# Minibinder variants against a Rhabditida mitochondrial import inner membrane translocase subunit

The target is a mitochondrial import inner membrane translocase subunit from Rhabditida.

Target sequence: MEGDPQLARFLAALQTETQRQKFTEQVHTLTSRCWEVCLGDSRPPSKLDSKTSTCLQNCVNRMIDASNFMVEHLQKMEKNLGQ

Starting binder sequence: SIESVFDAILSFIKKFAEDEGVSDKDIEAIIELFKKLLKVAKKYKGKDKSKKEKEQVELINKFLEKVAKDGDDELAKIVYPLIIIYLILMKLLN

Folding the sequences together gives this model.
């Protein structure tokens, strides 16, 4: 329920290959950051424990909440609606 | 809809695995894992985060055990990046 109109607009804003590439790169950047925070430089563990799972979830939530990642895309959506 | 969000997540995961050079067989296994994770997320929809996480961790660990038995080092390396990507997309799109 939450996010359906925003989802449609978000996906529509990714109409060009350039925009899709930029989004993908931002996802990869966050992936690398949370990897380092929770898993470090060591090899991936053969078993995922709940503490690591929780660390990954908390890292993703914190990084997205604090970053300009969604602000950039929401600002584009807001300008389009306001025009 | 929630189904549209889930389809977008699965498509992104599939494309990421394809771009990393993962075989078609391994991509099918990856997609089946993430379908199960999404089913668990839908089951608990905003309730009992601890139970949801335990079930998802169990599914992931069953997958990792199979990968280790099959000796599929390529798949073992990609699972954690894919889990992180899944979490990012769930936060952004859901």

All structures and effects on binding are computed estimates, not measurements.

Trial 1. Relative to the parent (the best design so far, here the starting binder), E53→L with I85→Q gives a predicted equivalent binder. Binder position 53 loses its hydrogen bond to target T54, while Q85 rests against target V27 and T31 as the isoleucine does. Neither swap is kept.

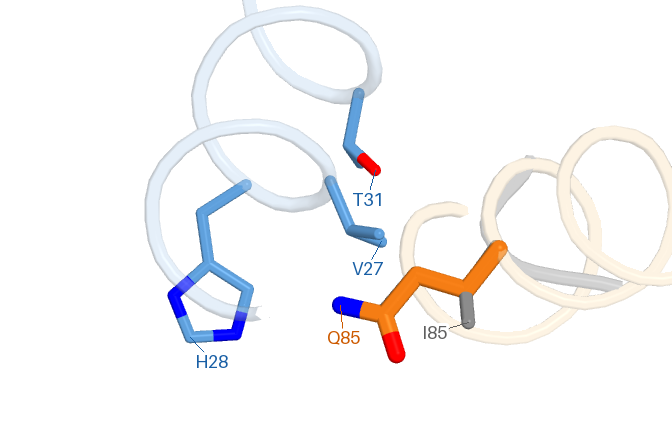
Binder swap I85→Q, with the old side chain gray, the new one orange, and target V27, H28 and T31 blue. Dashes in these pictures mark polar contacts in a single prediction; only those that persist from model to model count as bonds in the text.

Trial 2. The predicted effect of I84→N on binding is strongly detrimental. In the parent, I84 on helix 4 sits against target T31, C34, W35 and L56. The variant has no reliable pose, probably because a polar amide suits this largely nonpolar patch poorly, and it is dropped.

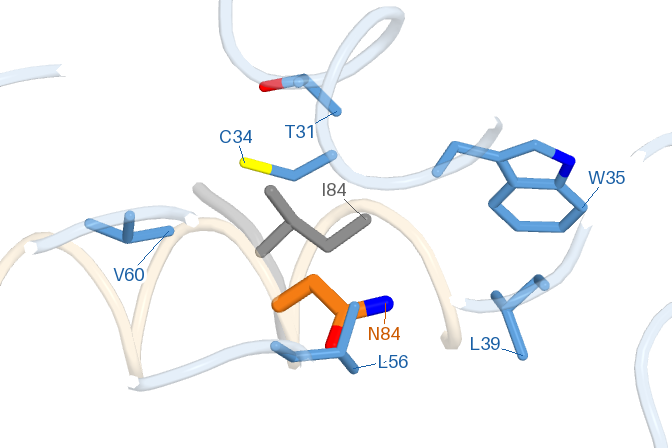
I84→N laid onto the parent's pose, with target T31, C34, W35 and L56.

Trial 3. L87→N is a large predicted downgrade. Binder L87, one helical turn from I84, contacts target L56, Q57 and V60. With asparagine the binder cannot be placed with confidence, suggesting that nonpolar packing matters here too. The parent stands.

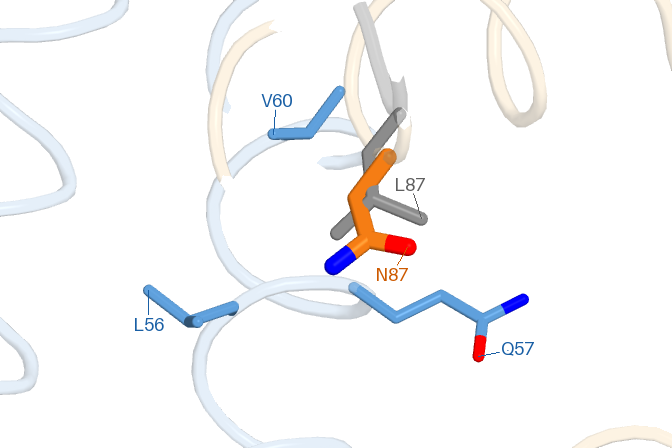
L87→N laid onto the parent's pose, with target L56, Q57 and V60.

Trial 4. After I84→R, computed binding is far worse than the parent's, and the swap is discarded. No dependable pose emerges. Arginine would bring a long, charged side chain to the patch around target C34 and W35, where burying it is likely costly.

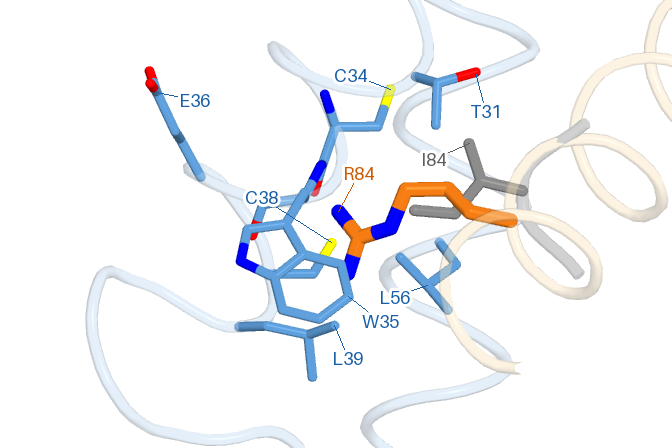
I84→R laid onto the parent's pose, with target T31, C34, W35 and L56.

Trial 5. The variant with N61→L and P81→S is expected to bind much less tightly than the parent. Binder N61 on helix 3 hydrogen-bonds to the backbone of target L48, and binder P81 touches target W35. Leucine's side chain cannot make that bond, but the variant's pose is uncertain and either swap could be responsible. Both are dropped.

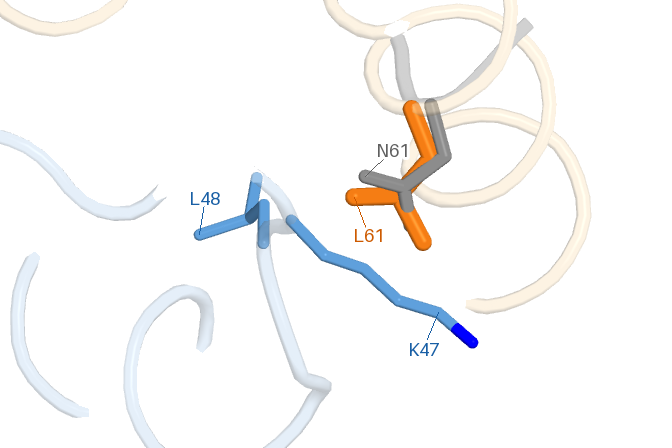
N61→L laid onto the parent's pose, with target K47 and L48.

Trial 6. In the model, I84→L appears to leave the binder far worse at binding. Leucine holds target T31 and reaches L30 but loses C34, W35 and L56. The pose shifts, and binder F16 moves from target H28 to T24. Because the two side chains are isomers, the site seems to select for shape as well as hydrophobicity. I84 stays.

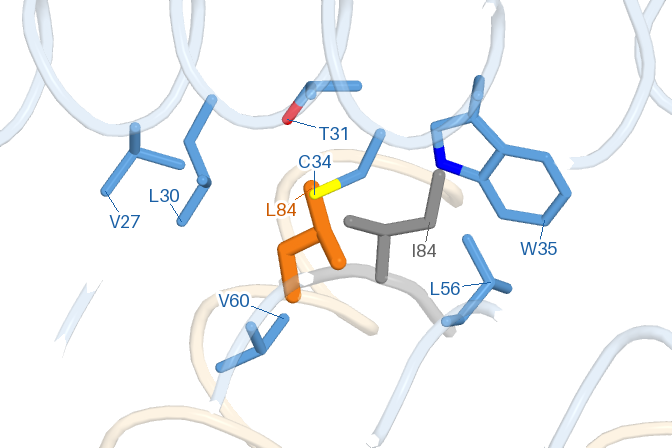
I84→L with target L30, T31, C34, W35 and L56.

Trial 7. Relative to the parent, K51→D is predicted to make a better binder. Neither residue at this helix 3 position contacts the target steadily, and the hydrogen bonds from binder S1 and E53 to target D4 and T54 disappear. The contacts do not explain the gain. This variant becomes the parent.

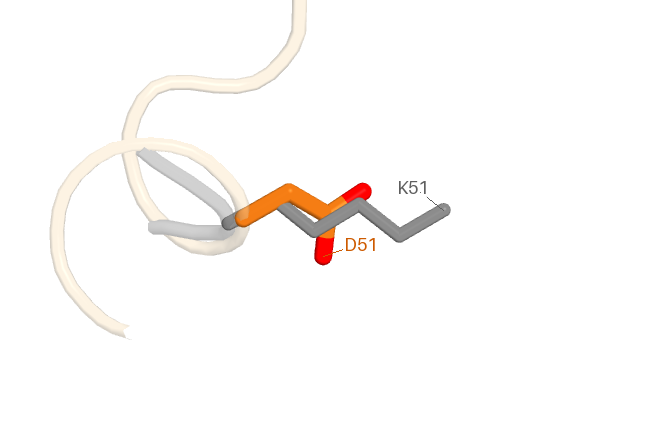
K51→D, with the earlier binder laid onto the new pose and no target residue close enough to draw.

Trial 8. The computed effect of A68→M with I88→T is about neutral. Binder M68 gains a contact with target S46, while T88 gives up target V27, L30 and V60, retains I64 and adds F23. A gain may offset a loss, but the swaps are not tested separately. Neither is kept.

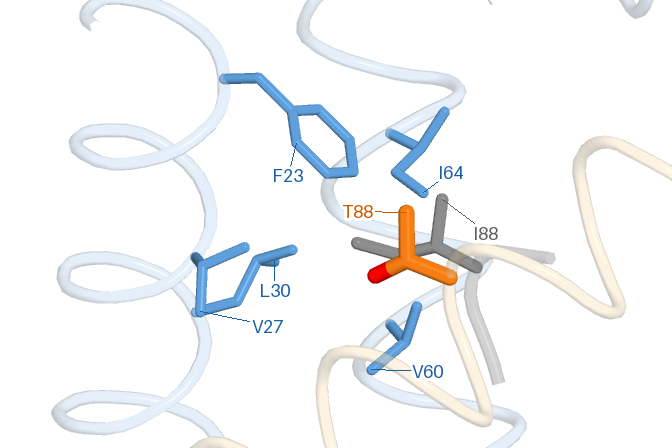
I88→T with target F23, V27, L30, V60 and I64.

Trial 9. F16→R with I84→W amounts to a severe downgrade in predicted binding. In the parent, F16 on helix 1 lies against target H28, and binder I84 against target T31, C34 and W35. The variant has no trustworthy pose and is dropped. Tryptophan may be too bulky, consistent with the other swaps at 84, although the arginine could also contribute.

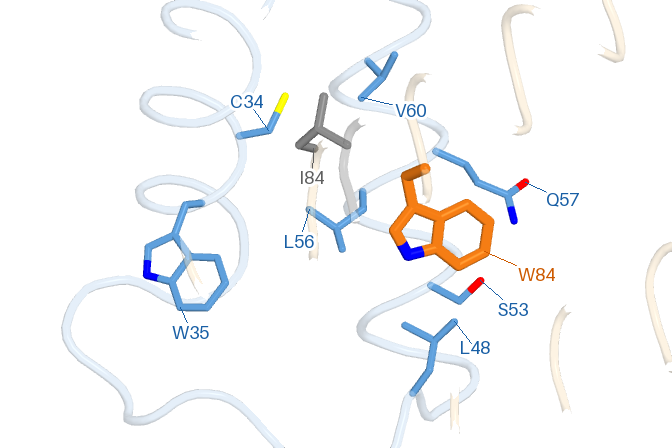
I84→W with target C34, W35, L48 and L56.

Trial 10. After Y80→F, modelled binding is on par with the parent's. The binder's tyrosine contacts target W35, P44 and P45, whereas phenylalanine keeps W35 and exchanges the prolines for T31, C34, L39 and L56. Binder I84 meanwhile loses target W35. The new ring packing may compensate for what is lost. Y80 is retained.

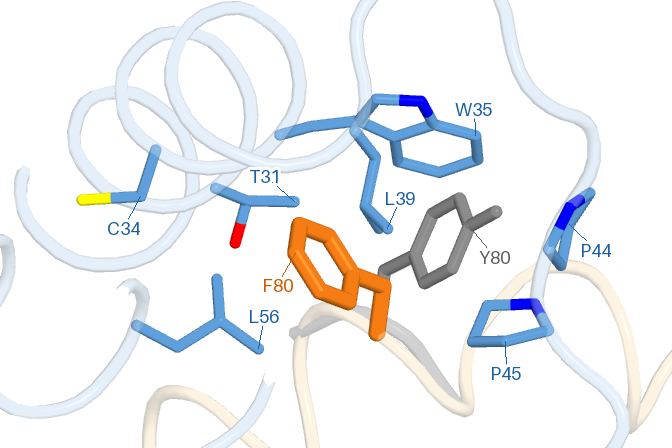
Y80→F with target T31, C34, W35, L39, P44, P45 and L56.

Trial 11. The K15→E variant is predicted to bind about as tightly as the parent. This helix 1 position has no stable target contact with either residue, which may be why reversing its charge matters little. The parent is unchanged.

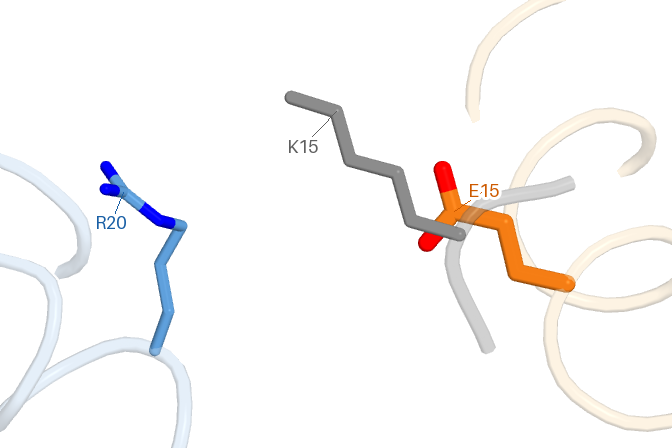
K15→E with target R20.

Trial 12. In the model, E53→V with V57→K appears to leave the binder better at binding. On helix 3, position 53 trades a hydrogen bond to target Q57 for packing against it. Binder V57 only grazes target L48 and S53, whereas the lysine lies against L48 and hydrogen-bonds to target S50. Its longer reach may help, but the pose also shifts and neither swap is isolated. Both are carried forward.

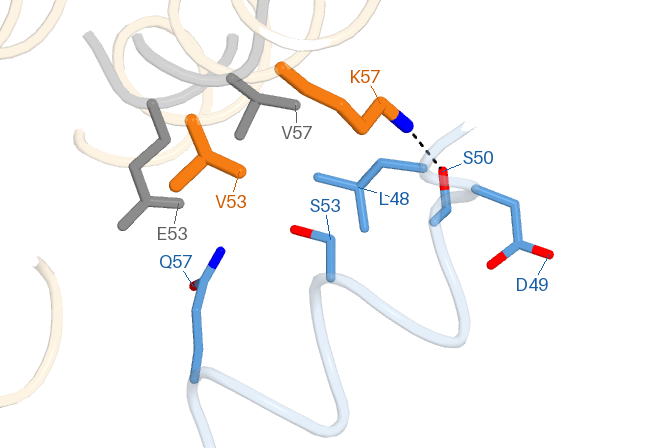
V57→K and E53→V with target L48, S50, S53 and Q57.

Trial 13. Relative to the parent, D73→L with I88→L is predicted to make a far poorer binder. In this parent, D73 has no steady target contact, while I88 fits against target V27, L30, T31 and V60. Altered branching at 88 may spoil that fit, but the variant cannot be placed reliably and losing the aspartate may also matter. Both swaps are dropped.

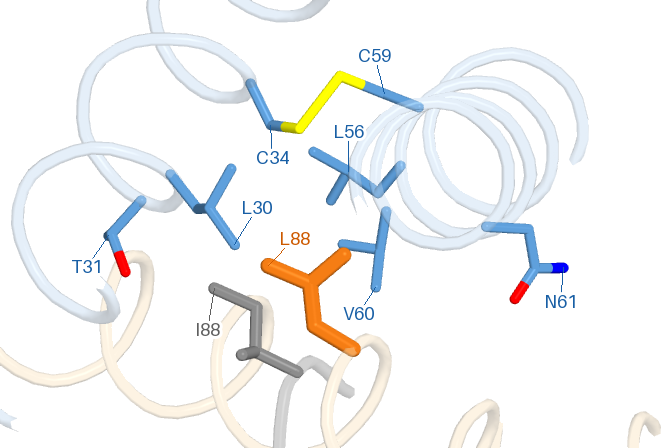
I88→L laid onto the parent's pose, with target L30, T31 and V60.

Trial 14. P81→K is a predicted upgrade. The helix 4 proline touches target W35, and the lysine meets target T31 instead. Binder N61, A68 and D73 gain contacts with target K47, S46 and P44, respectively, while binder V53, K57 and L64 lose packing. Removing a proline may regularize the helix, although P81→S in trial 5 shows that removal does not guarantee a gain alongside another swap. K81 joins the parent.

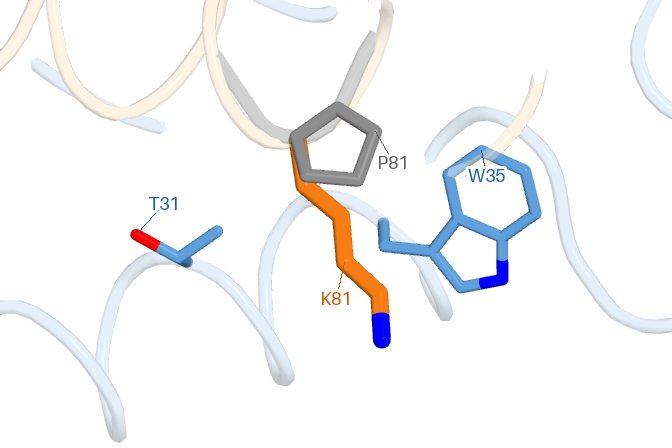
P81→K with target T31 and W35.

Trial 15. After S4→K, expected binding is level with the parent's. Neither side chain, near the binder's N-terminus, engages the target steadily. Binder L93 picks up target F10 without evident benefit, and the swap is not kept.

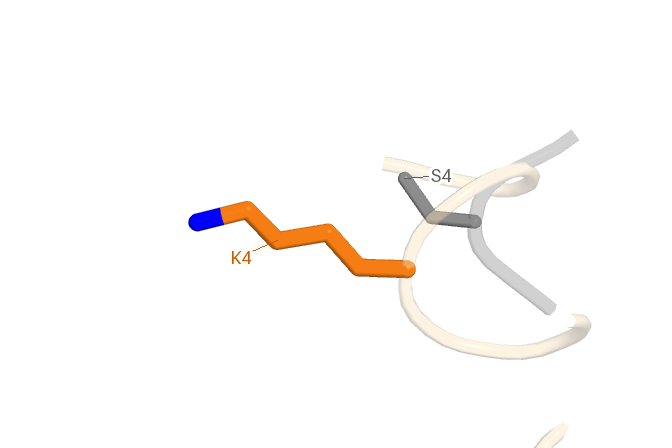
S4→K, with no target residue close enough to draw.

Trial 16. The variant with V53→G and K57→T is computed to bind about as tightly as the parent. Binder position 53 has no lasting contact before or after, and T57 loses the hydrogen bond to target S50 and only brushes target L48. That bond therefore seems dispensable in this parent, which stands.

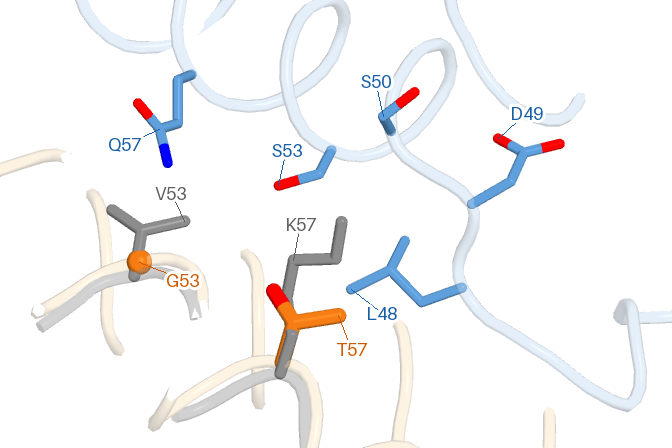
K57→T and V53→G with target L48, S50, S53 and Q57.

Trial 17. In the model, F12→Y with K77→R appears to leave the binder worse at binding. Binder F12 covers target F23, T24 and V27, but tyrosine retains only F23. Binder R77 keeps target W35 and adds P44, while binder Y80 loses a hydrogen bond to the backbone of target K47, and binder I84 and I85 lose some packing. The added hydroxyl may disturb the fit, though the arginine cannot be excluded. Neither is kept.

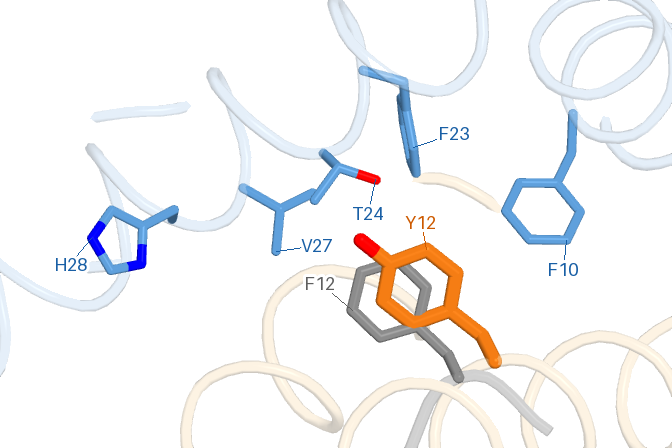
F12→Y with target F23, T24 and V27.

Trial 18. The predicted effect of D73→Q is neutral. Binder D73 now forms a salt bridge with target R43 and touches P44, whereas glutamine only hydrogen-bonds to R43. A neutral polar partner seems sufficient for this target loop. D73 stays.

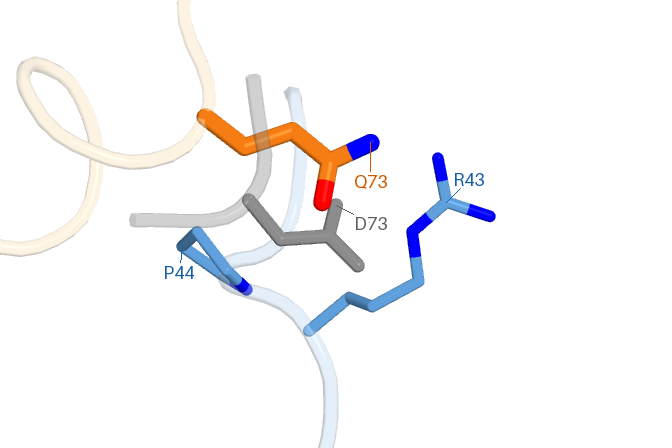
D73→Q with target R43 and P44.

Trial 19. The I88→Y variant is expected to bind far less tightly than the parent. Tyrosine keeps target L30, V60 and I64 but exchanges V27 for F23, and binder L87 and K91 lose target V60 and N61, respectively. The large ring may wedge its neighbors away from the target. The swap is dropped.

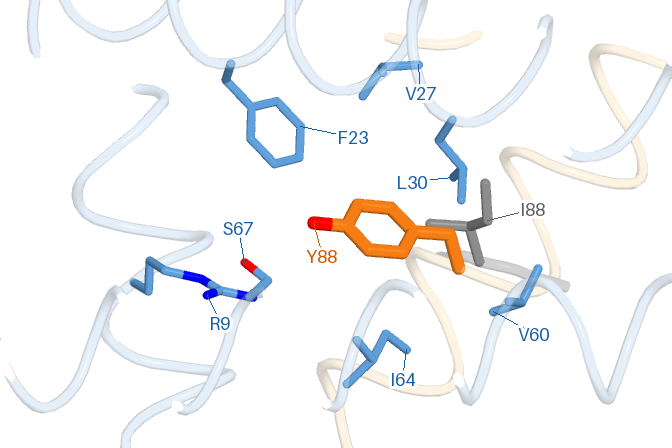
I88→Y with target F23, V27, L30, V60 and I64.

The best design overall comes from trial 14 and carries K51→D, E53→V, V57→K and P81→K. It is predicted to bind far better than the start, and its interface is modelled with confidence.

Final binder sequence: SIESVFDAILSFIKKFAEDEGVSDKDIEAIIELFKKLLKVAKKYKGKDKSDKVKEQKELINKFLEKVAKDGDDELAKIVYKLIIIYLILMKLLN

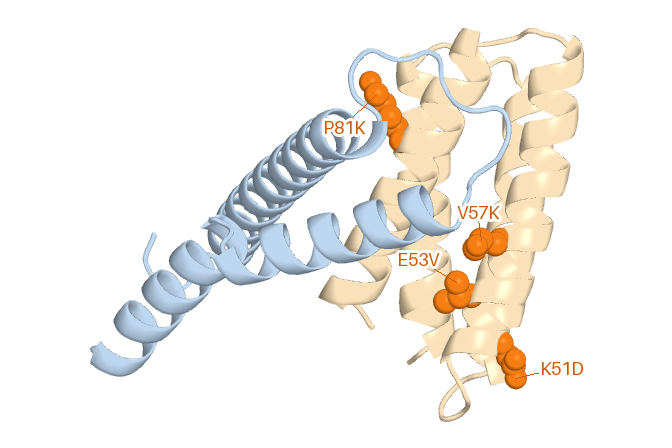
The final complex, with the target pale blue, the binder pale orange and the side chains that differ from the start as orange spheres.

The predictions favor a binder whose helix 4 presents a closely fitted nonpolar face. Isoleucine is preferred at 84, against target T31, C34, W35 and L56, and leucine at 87, against target L56, Q57 and V60. Position 88 appears to suit a compact, β-branched side chain, and 80 accepts tyrosine or phenylalanine beside target W35. At 81, lysine is favored over proline. On the flanks, binder F12, F16 and N61 seem worth keeping, although each is changed only in paired swaps. Binder D51 and the V53/K57 pair are also favored, for less clear reasons, while the hydrogen bond to target S50 and the salt bridge to target R43 appear optional. The predictions weigh most clearly against polar, charged or differently branched residues at 84, asparagine at 87 and a bulky aromatic ring at 88.